Student: The target is the (S)-ureidoglycine aminohydrolase cupin domain-containing protein from Alphaproteobacteria.

Target sequence: MSKLKFFRPSTAGIPESAAPAPDRVLEGNPQFSTWPLSEIGGVYTGIWGATPGSHRVERDGSLLEQFYLLEGEMELIEDGLPAQRFTAGDLVVIEPNFRGIWKTITPVKKVYFTKSL

Starting nanobody, numbered sequentially along the chain: AVQLQASGGGFVQPGGSLRLSCAASGFTFSSSTVGWFRQAPGKEREFVSYIIILEGYVYYADSVKGRFTISRDNSKNTVYLQMNSLRAEDTATYYCAKTPRRYRLSLPRNYDYWGQGTQVTVSS

Computed backbone of the complex, before any changes:
Amino acid sequence: MSKLKFFRPSTAGIPESAAPAPDRVLEGNPQFSTWPLSEIGGVYTGIWGATPGSHRVERDGSLLEQFYLLEGEMELIEDGLPAQRFTAGDLVVIEPNFRGIWKTITPVKKVYFTKSL
Amino acid sequence: AVQLQASGGGFVQPGGSLRLSCAASGFTFSSSTVGWFRQAPGKEREFVSYIIILEGYVYYADSVKGRFTISRDNSKNTVYLQMNSLRAEDTATYYCAKTPRRYRLSLPRNYDYWGQGTQVTVSS
Repeated sequence: MSKLKFFRPSTAGIPESAAPAPDRVLEGNPQFSTWPLSEIGGVYTGIWGATPGSHRVERDGSLLEQFYLLEGEMELIEDGLPAQRFTAGDLVVIEPNFRGIWKTITPVKKVYFTKSL
Repeated sequence: AVQLQASGGGFVQPGGSLRLSCAASGFTFSSSTVGWFRQAPGKEREFVSYIIILEGYVYYADSVKGRFTISRDNSKNTVYLQMNSLRAEDTATYYCAKTPRRYRLSLPRNYDYWGQGTQVTVSS
């Protein structure tokens, strides 16, 4: 079994589709796509995308996420704090216990790297 | 001890509705994915729906999309499957299962603990 995992946009397969649960949706009807690459030792990496809309992000103490935006424009709005807008090329860390809103403004794709703590 | 208890099955006429529950204990609910699967006599176990609890992401098999809704109540460590517009082909034993995985969630072999099933029978 190969130890090399990769994502190539021109030949990528059909992603796994998902959506936020209805109680997490705030605006629109956002739809998610995932191209998973690896899951080893509680580390999850791959590509994730979303169509426009807004949903709640409610993390507990068990997950650390870093992501790099490949495409699109979105905001993260931590509860009680001003919105932060991100675009392609931005590197973002969502630390454990984050609570806030992910607002997808234009269709996004990100490279995600998460670690179960 | 890990437990997943599926309940809420029963007999219903076509077009009817049922709500299944999967009560969980003995593990960290928020860090899990819970999936619903079903198995009719003489057939392989098939994927119905999953929810990644922490992220709140949901997905449905094409055969149930638009008719079934998966949800959860974190205060009760319980996942629900609301089944509407039931058809004869939905007749099966329904199982809930859990996994720490976040991908390839439609495959039964990727779930590491399975609850006892609950029977759903749709017949006129």

Tutor: Every structure and outcome here is a model's prediction, not an experimental result.

Student: The first step is R to I at position 102. I claim it binds better than the starting nanobody. Agree or disagree?

Tutor: Disagree; it is predicted to bind worse. In CDR3, R102 hydrogen-bonds to the target's Y44 and rests against it. Isoleucine's side chain cannot hydrogen-bond, which may matter, but the variant has no reliable modelled placement.

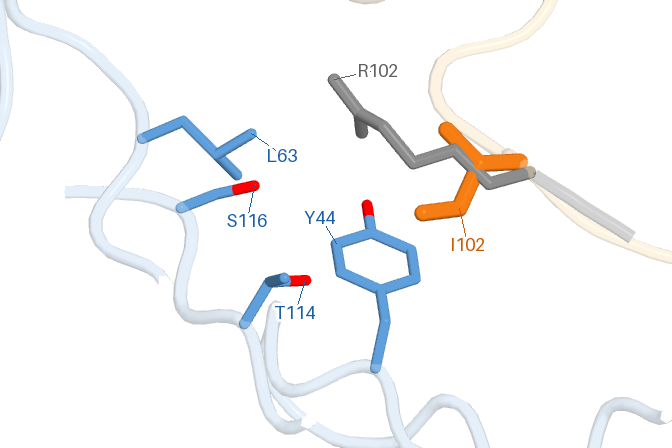
R to I at position 102, overlaid on the parent's pose near target Y44 and L63, with the old side chain gray, the new one orange and target residues blue. Here and below, any dashes link polar atoms that lie close in one sampled model; the description keeps to bonds found in a majority of the models.

Student: With V to W at position 58 and P to R at position 100, does the binder become less sticky?

Tutor: Yes, it is predicted to be less sticky. V58 in CDR2 pairs backbones with target A19 and touches A21, while the backbone of P100 in CDR3 bonds to target Y44. Extra bulk or lost rigidity could disturb these bonds, though the new arrangement is uncertain.

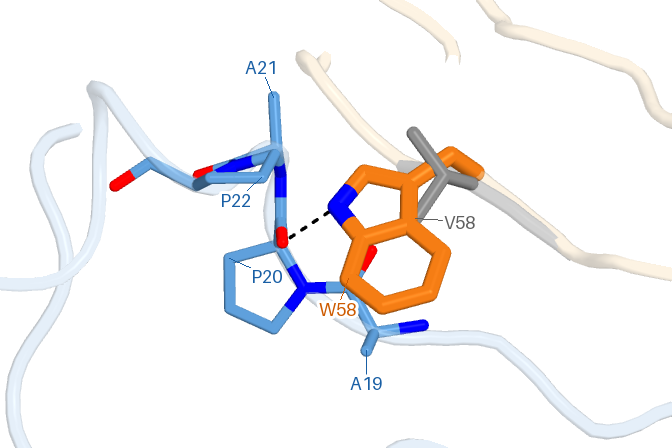
V to W at position 58, beside target A19 and A21.

Student: True or false: L to S at position 54 makes a weaker binder.

Tutor: True, predicted binding weakens. L54 in CDR2 nestles against target R59, D60 and L63, and its backbone bonds to R24. Serine is probably too small to cover that patch, although its own contacts are unclear.

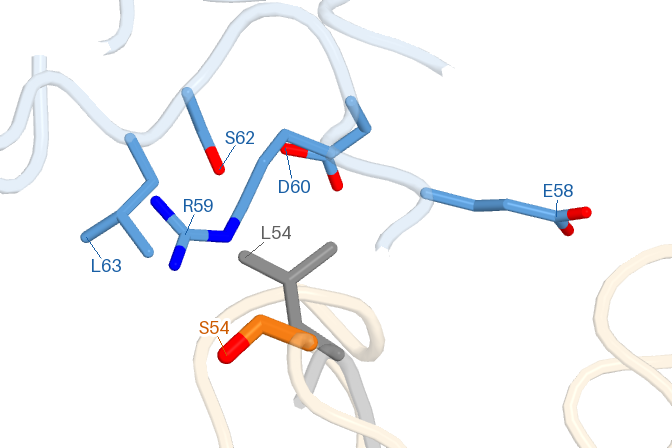
L to S at position 54, near target R59, D60 and L63.

Student: If the parent sequence acquires Y to E at position 59 and R to P at position 101, which way does binding move?

Tutor: Downward, the model suggests. Y59 in CDR2 leans on target S17, and R101 in CDR3 forms a salt bridge with target E39. Proline removes that positive charge and restricts the loop, but without a dependable structure I cannot single out either replacement.

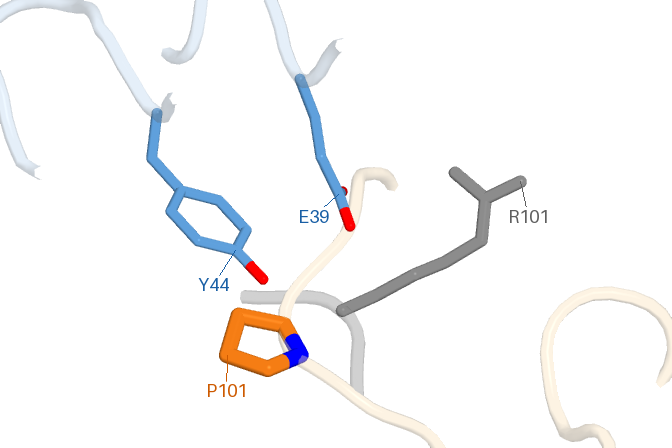
R to P at position 101, overlaid on the parent's pose near target E39 and Y44.

Student: I claim Y to R at position 103 improves on the parent sequence. Do you agree?

Tutor: I disagree; predicted binding is about equal, so the parent stays. Y103 in CDR3 lies against target P36 and E39. Arginine might trade ring packing for attraction to the glutamate, but its placement is too uncertain to tell.

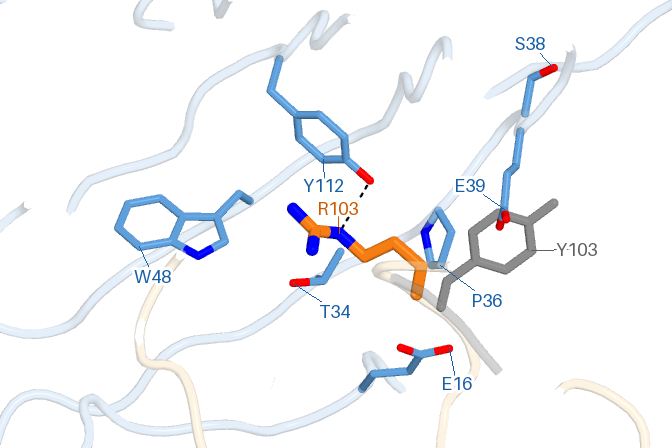
Y to R at position 103, near target P36 and E39.

Student: Do L to G at position 54 and Y to E at position 57 make the binder less sticky?

Tutor: Yes, less sticky in the prediction. Y57 in CDR2 sits against the target's aromatic F32 and W48, which should suit a charged glutamate poorly. Glycine also strips away the binder's L54 side chain. Either loss could matter, and no clear binding arrangement emerges.

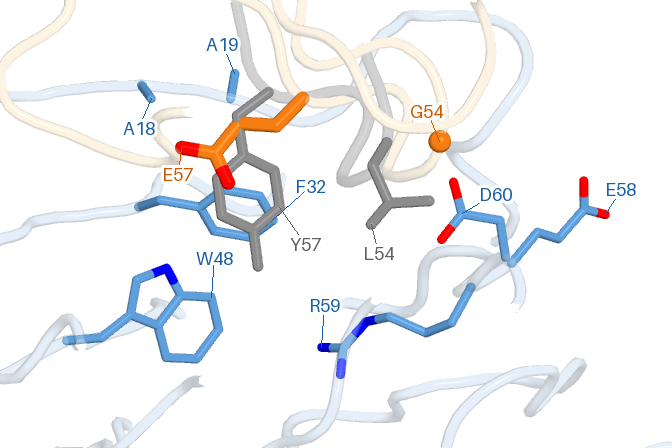
L to G at position 54 and Y to E at position 57, with target F32, W48, R59 and D60.

Student: True or false: S to T at position 31 with V to M at position 34 weakens binding.

Tutor: False, predicted binding strengthens, and both CDR1 replacements enter the parent sequence. Neither old residue has a steady target contact. Now T31 just grazes target S62, and M34 still has no lasting partner. They may help shape the loop, but the contacts don't explain the gain.

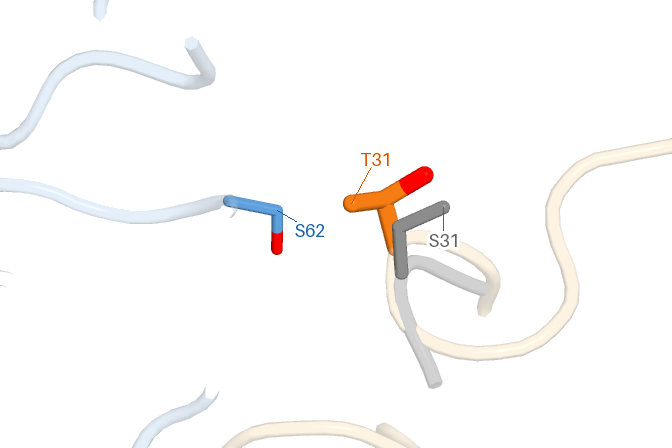
S to T at position 31, beside target S62.

Student: Suppose this new parent acquires V to W at position 58 alone. Where does binding go?

Tutor: Downward, by prediction. The variant cannot be placed with confidence, but this step isolates the tryptophan. Its large ring plausibly crowds target A21, where valine fits, and disrupts the backbone pairing with A19.

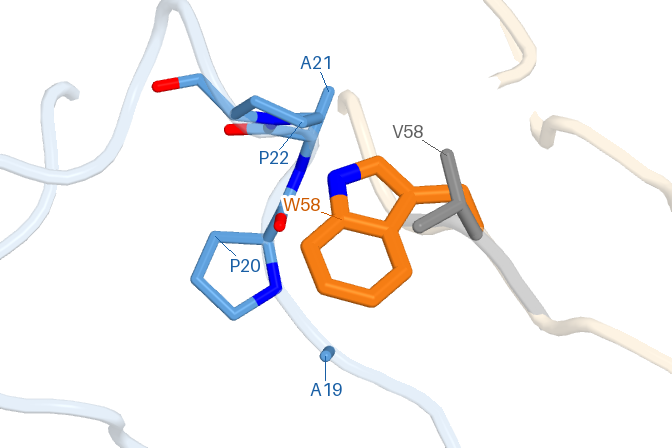
V to W at position 58, overlaid on the parent's pose along target A19 to P22.

Student: My claim is that L to P at position 54 with R to S at position 101 binds better. Agree or disagree?

Tutor: Disagree; it is predicted to bind far worse, with no trustworthy pose. In this parent, R101 only brushes target E39, whereas L54 contacts target R59 and L63 and bonds through its backbone to R24. Proline may distort that backbone, though serine could contribute too.

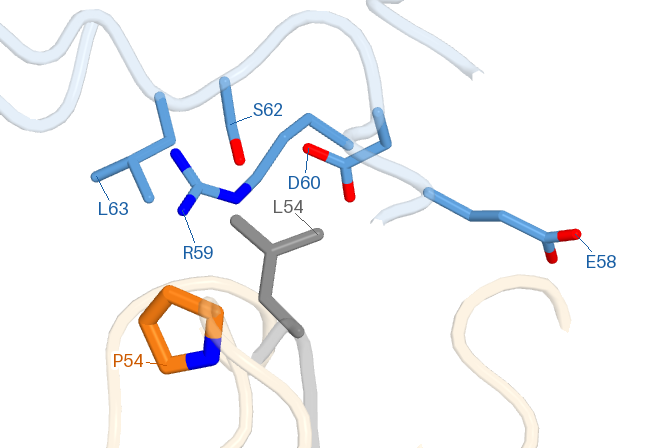
L to P at position 54, near target R59 and L63.

Student: With Y to H at position 59 and S to A at position 106, is the binder less sticky?

Tutor: No, it is predicted to be far stickier, and both are kept. H59 preserves tyrosine's packing on target S17 and adds a hydrogen bond to its backbone. Position 106 in CDR3 has no steady contact before or after, while the binder's R101 now settles against target E39. Histidine's compact, polar ring is an appealing explanation, but the credit belongs to the pair.

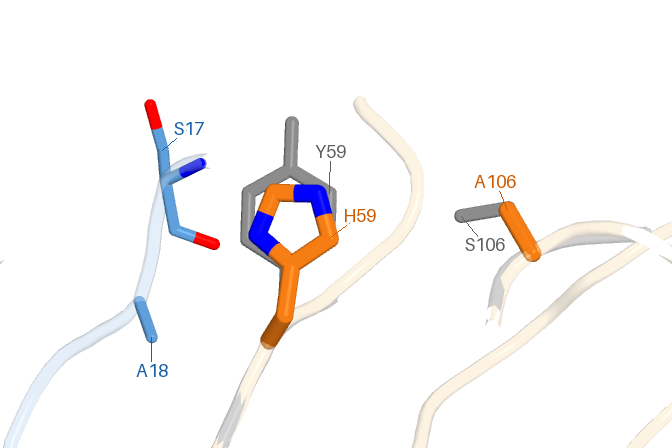
Y to H at position 59 and S to A at position 106, with target S17 and A18.

Student: True or false: I to P at position 53 with V to I at position 58 gives a weaker binder.

Tutor: True, far weaker in the model. I53 in CDR2 hardly reaches target R24, but proline there could bend the loop, and a larger residue at 58 could strain the pairing with target A19. Both ideas are tentative, since the variant's position is unresolved.

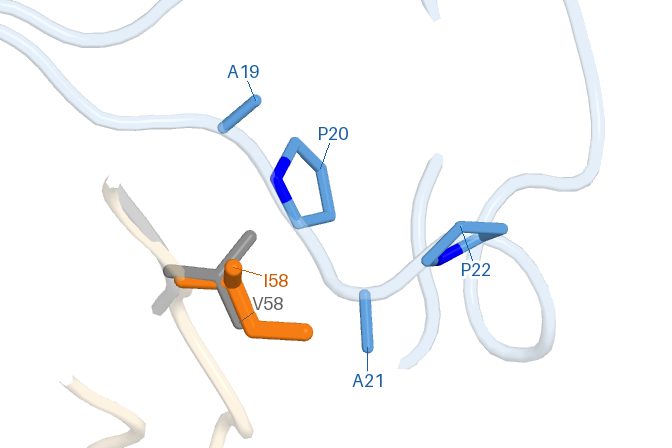
V to I at position 58, beside target A19 and A21.

Student: If the parent sequence takes Y to S at position 103, which direction does binding move?

Tutor: Upward, the model predicts, so S103 is carried forward. Tyrosine only packs against target P36 and E39. Serine keeps the P36 contact and hydrogen-bonds to E39 through both backbone and side chain, probably because its small size lets the loop approach the carboxylate. The gain comes even though the binder's R101 stops packing there.

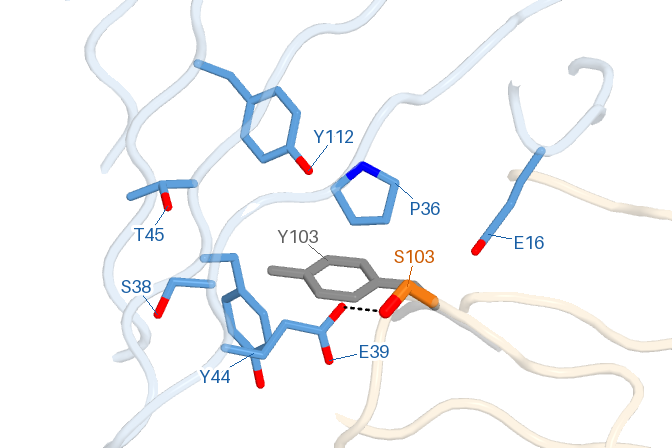
Y to S at position 103, near target P36 and E39.

Student: I claim T to L at position 31 with S to L at position 103 beats that parent. Agree?

Tutor: No; predicted binding is far worse. L31 reaches target S62 and S116. L103 touches target P36, S38 and E39, keeping the backbone bond but losing the hydroxyl's bond, and the binder's R101 regains its salt bridge. Losing the hydroxyl or accommodating two bulkier residues may outweigh the added contacts.

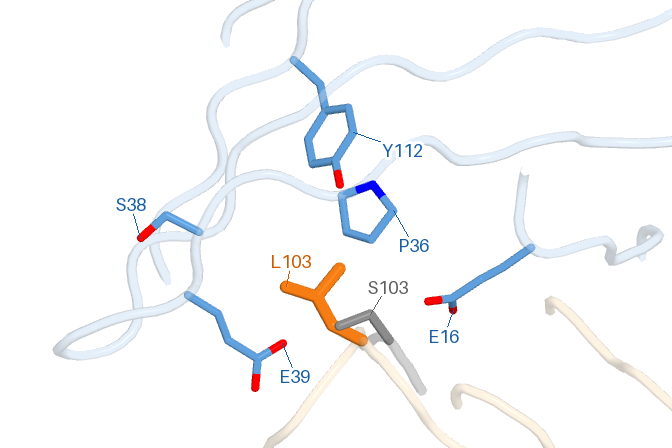
S to L at position 103, near target P36, S38 and E39.

Student: Does S to D at position 30 with E to S at position 55 leave it less sticky?

Tutor: Yes, far less sticky, as computed. S30 in CDR1 hydrogen-bonds to target D60, and aspartate replaces that bond with a likely repulsion between negative charges. S55 in CDR2 retains glutamate's backbone bond to target R24, while the binder's L54 loses touch with target R59. The repulsion is a natural suspect, but it isn't isolated.

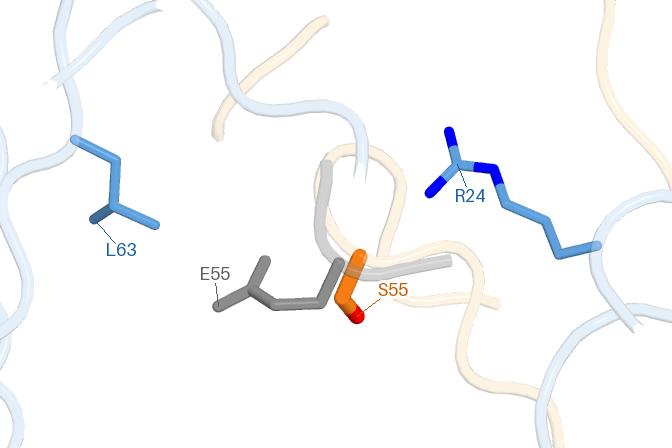
E to S at position 55, with target R24 and L63.

Student: True or false: L to Q at position 54 with R to L at position 102 weakens the binder.

Tutor: True, it is modelled as weaker. Q54 keeps the contacts with target R24, R59 and L63 and adds hydrogen bonds to D60 and S62. L102, like arginine here, bonds through its backbone to target E39 and rests on Y44. The binder's E55 even gains a salt bridge to target R59. These contacts don't explain the decline, though burying polar groups can cost more than their bonds repay.

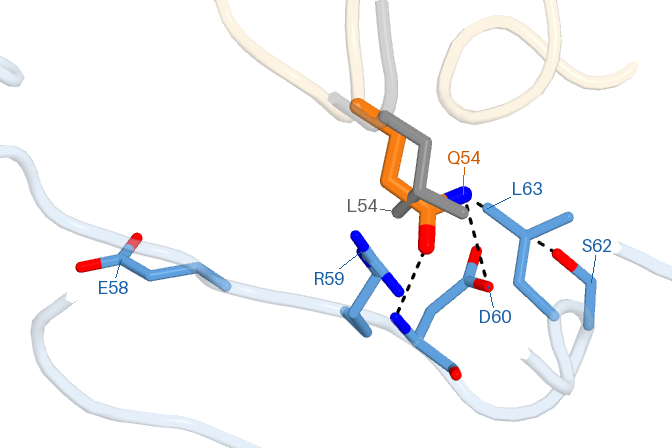
L to Q at position 54, near target R59, D60, S62 and L63.

Student: Imagine the parent sequence with Y to F at position 57. Where does binding move?

Tutor: Probably nowhere; the prediction stays flat, and tyrosine remains. Both rings lie against target F32 and W48, suggesting that the hydroxyl adds little.

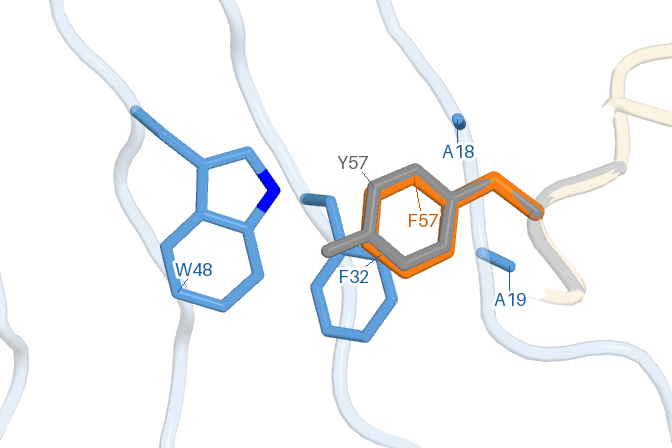
Y to F at position 57, beside target F32 and W48.

Student: I claim I to F at position 53 with R to Y at position 102 binds better. Agree or disagree?

Tutor: Disagree; computed binding is far worse. F53 now meets target Y44 and L63, while Y102 adds packing on target E39 and Y112 and a hydrogen bond to the latter. The binder's E55 gains a salt bridge to target R59, but its L54 loses contact with target R59 and D60 and the bond to R24. The new rings may push CDR2 out of place.

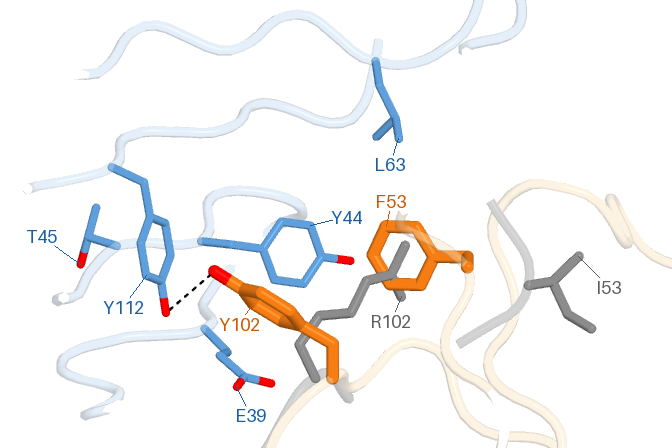
I to F at position 53 and R to Y at position 102, with target E39, Y44, L63 and Y112.

Student: With Y to L at position 57, does the binder become less sticky?

Tutor: Yes, it is expected to be less sticky. Leucine still touches target F32 but loses W48, so spanning both seems to take an aromatic ring.

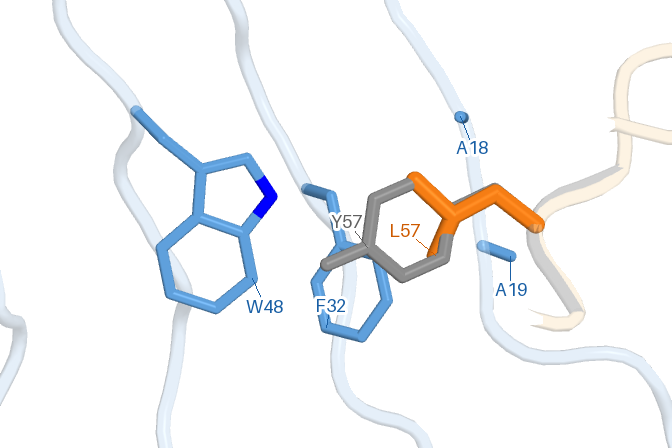
Y to L at position 57, beside target F32 and W48.

Student: Which design comes out best overall?

Tutor: The one with S to T at position 31, V to M at position 34, Y to H at position 59, Y to S at position 103 and S to A at position 106. It is predicted to bind far better than the start, with a confidently modelled interface.

Its sequence is: AVQLQASGGGFVQPGGSLRLSCAASGFTFSTSTMGWFRQAPGKEREFVSYIIILEGYVHYADSVKGRFTISRDNSKNTVYLQMNSLRAEDTATYYCAKTPRRSRLALPRNYDYWGQGTQVTVSS

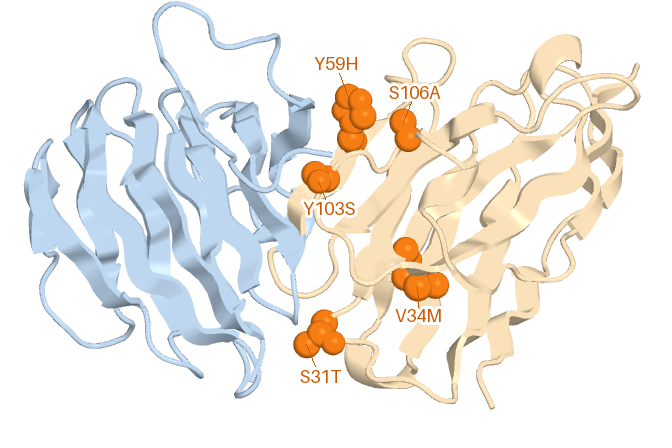
The whole final complex, with the target pale blue, the binder pale orange and side chains that differ from the start as orange spheres.

Student: So what does this target want from a binder?

Tutor: The predictions favor a CDR2 that keeps its backbone bonds to target A19, A21 and R24. They favor leucine at 54 against target R59, D60 and L63, tyrosine or phenylalanine at 57 across target F32 and W48, and a compact valine at 58. Histidine at 59, bonding to target S17, is favored together with alanine at 106, as is threonine at 31 with methionine at 34.

The target's acidic residues appear to suit small hydrogen-bond donors: serine at 103 for E39 and serine at 30 for D60. Arginine remains the preferred residue at 102, beside target Y44.

The predictions argue against serine at 54, leucine at 57, tryptophan at 58 and isoleucine at 102. Paired replacements also caution, less directly, against proline in CDR2, negative charge at 30 or 57, and bulky residues that add contacts at the expense of existing hydrogen bonds.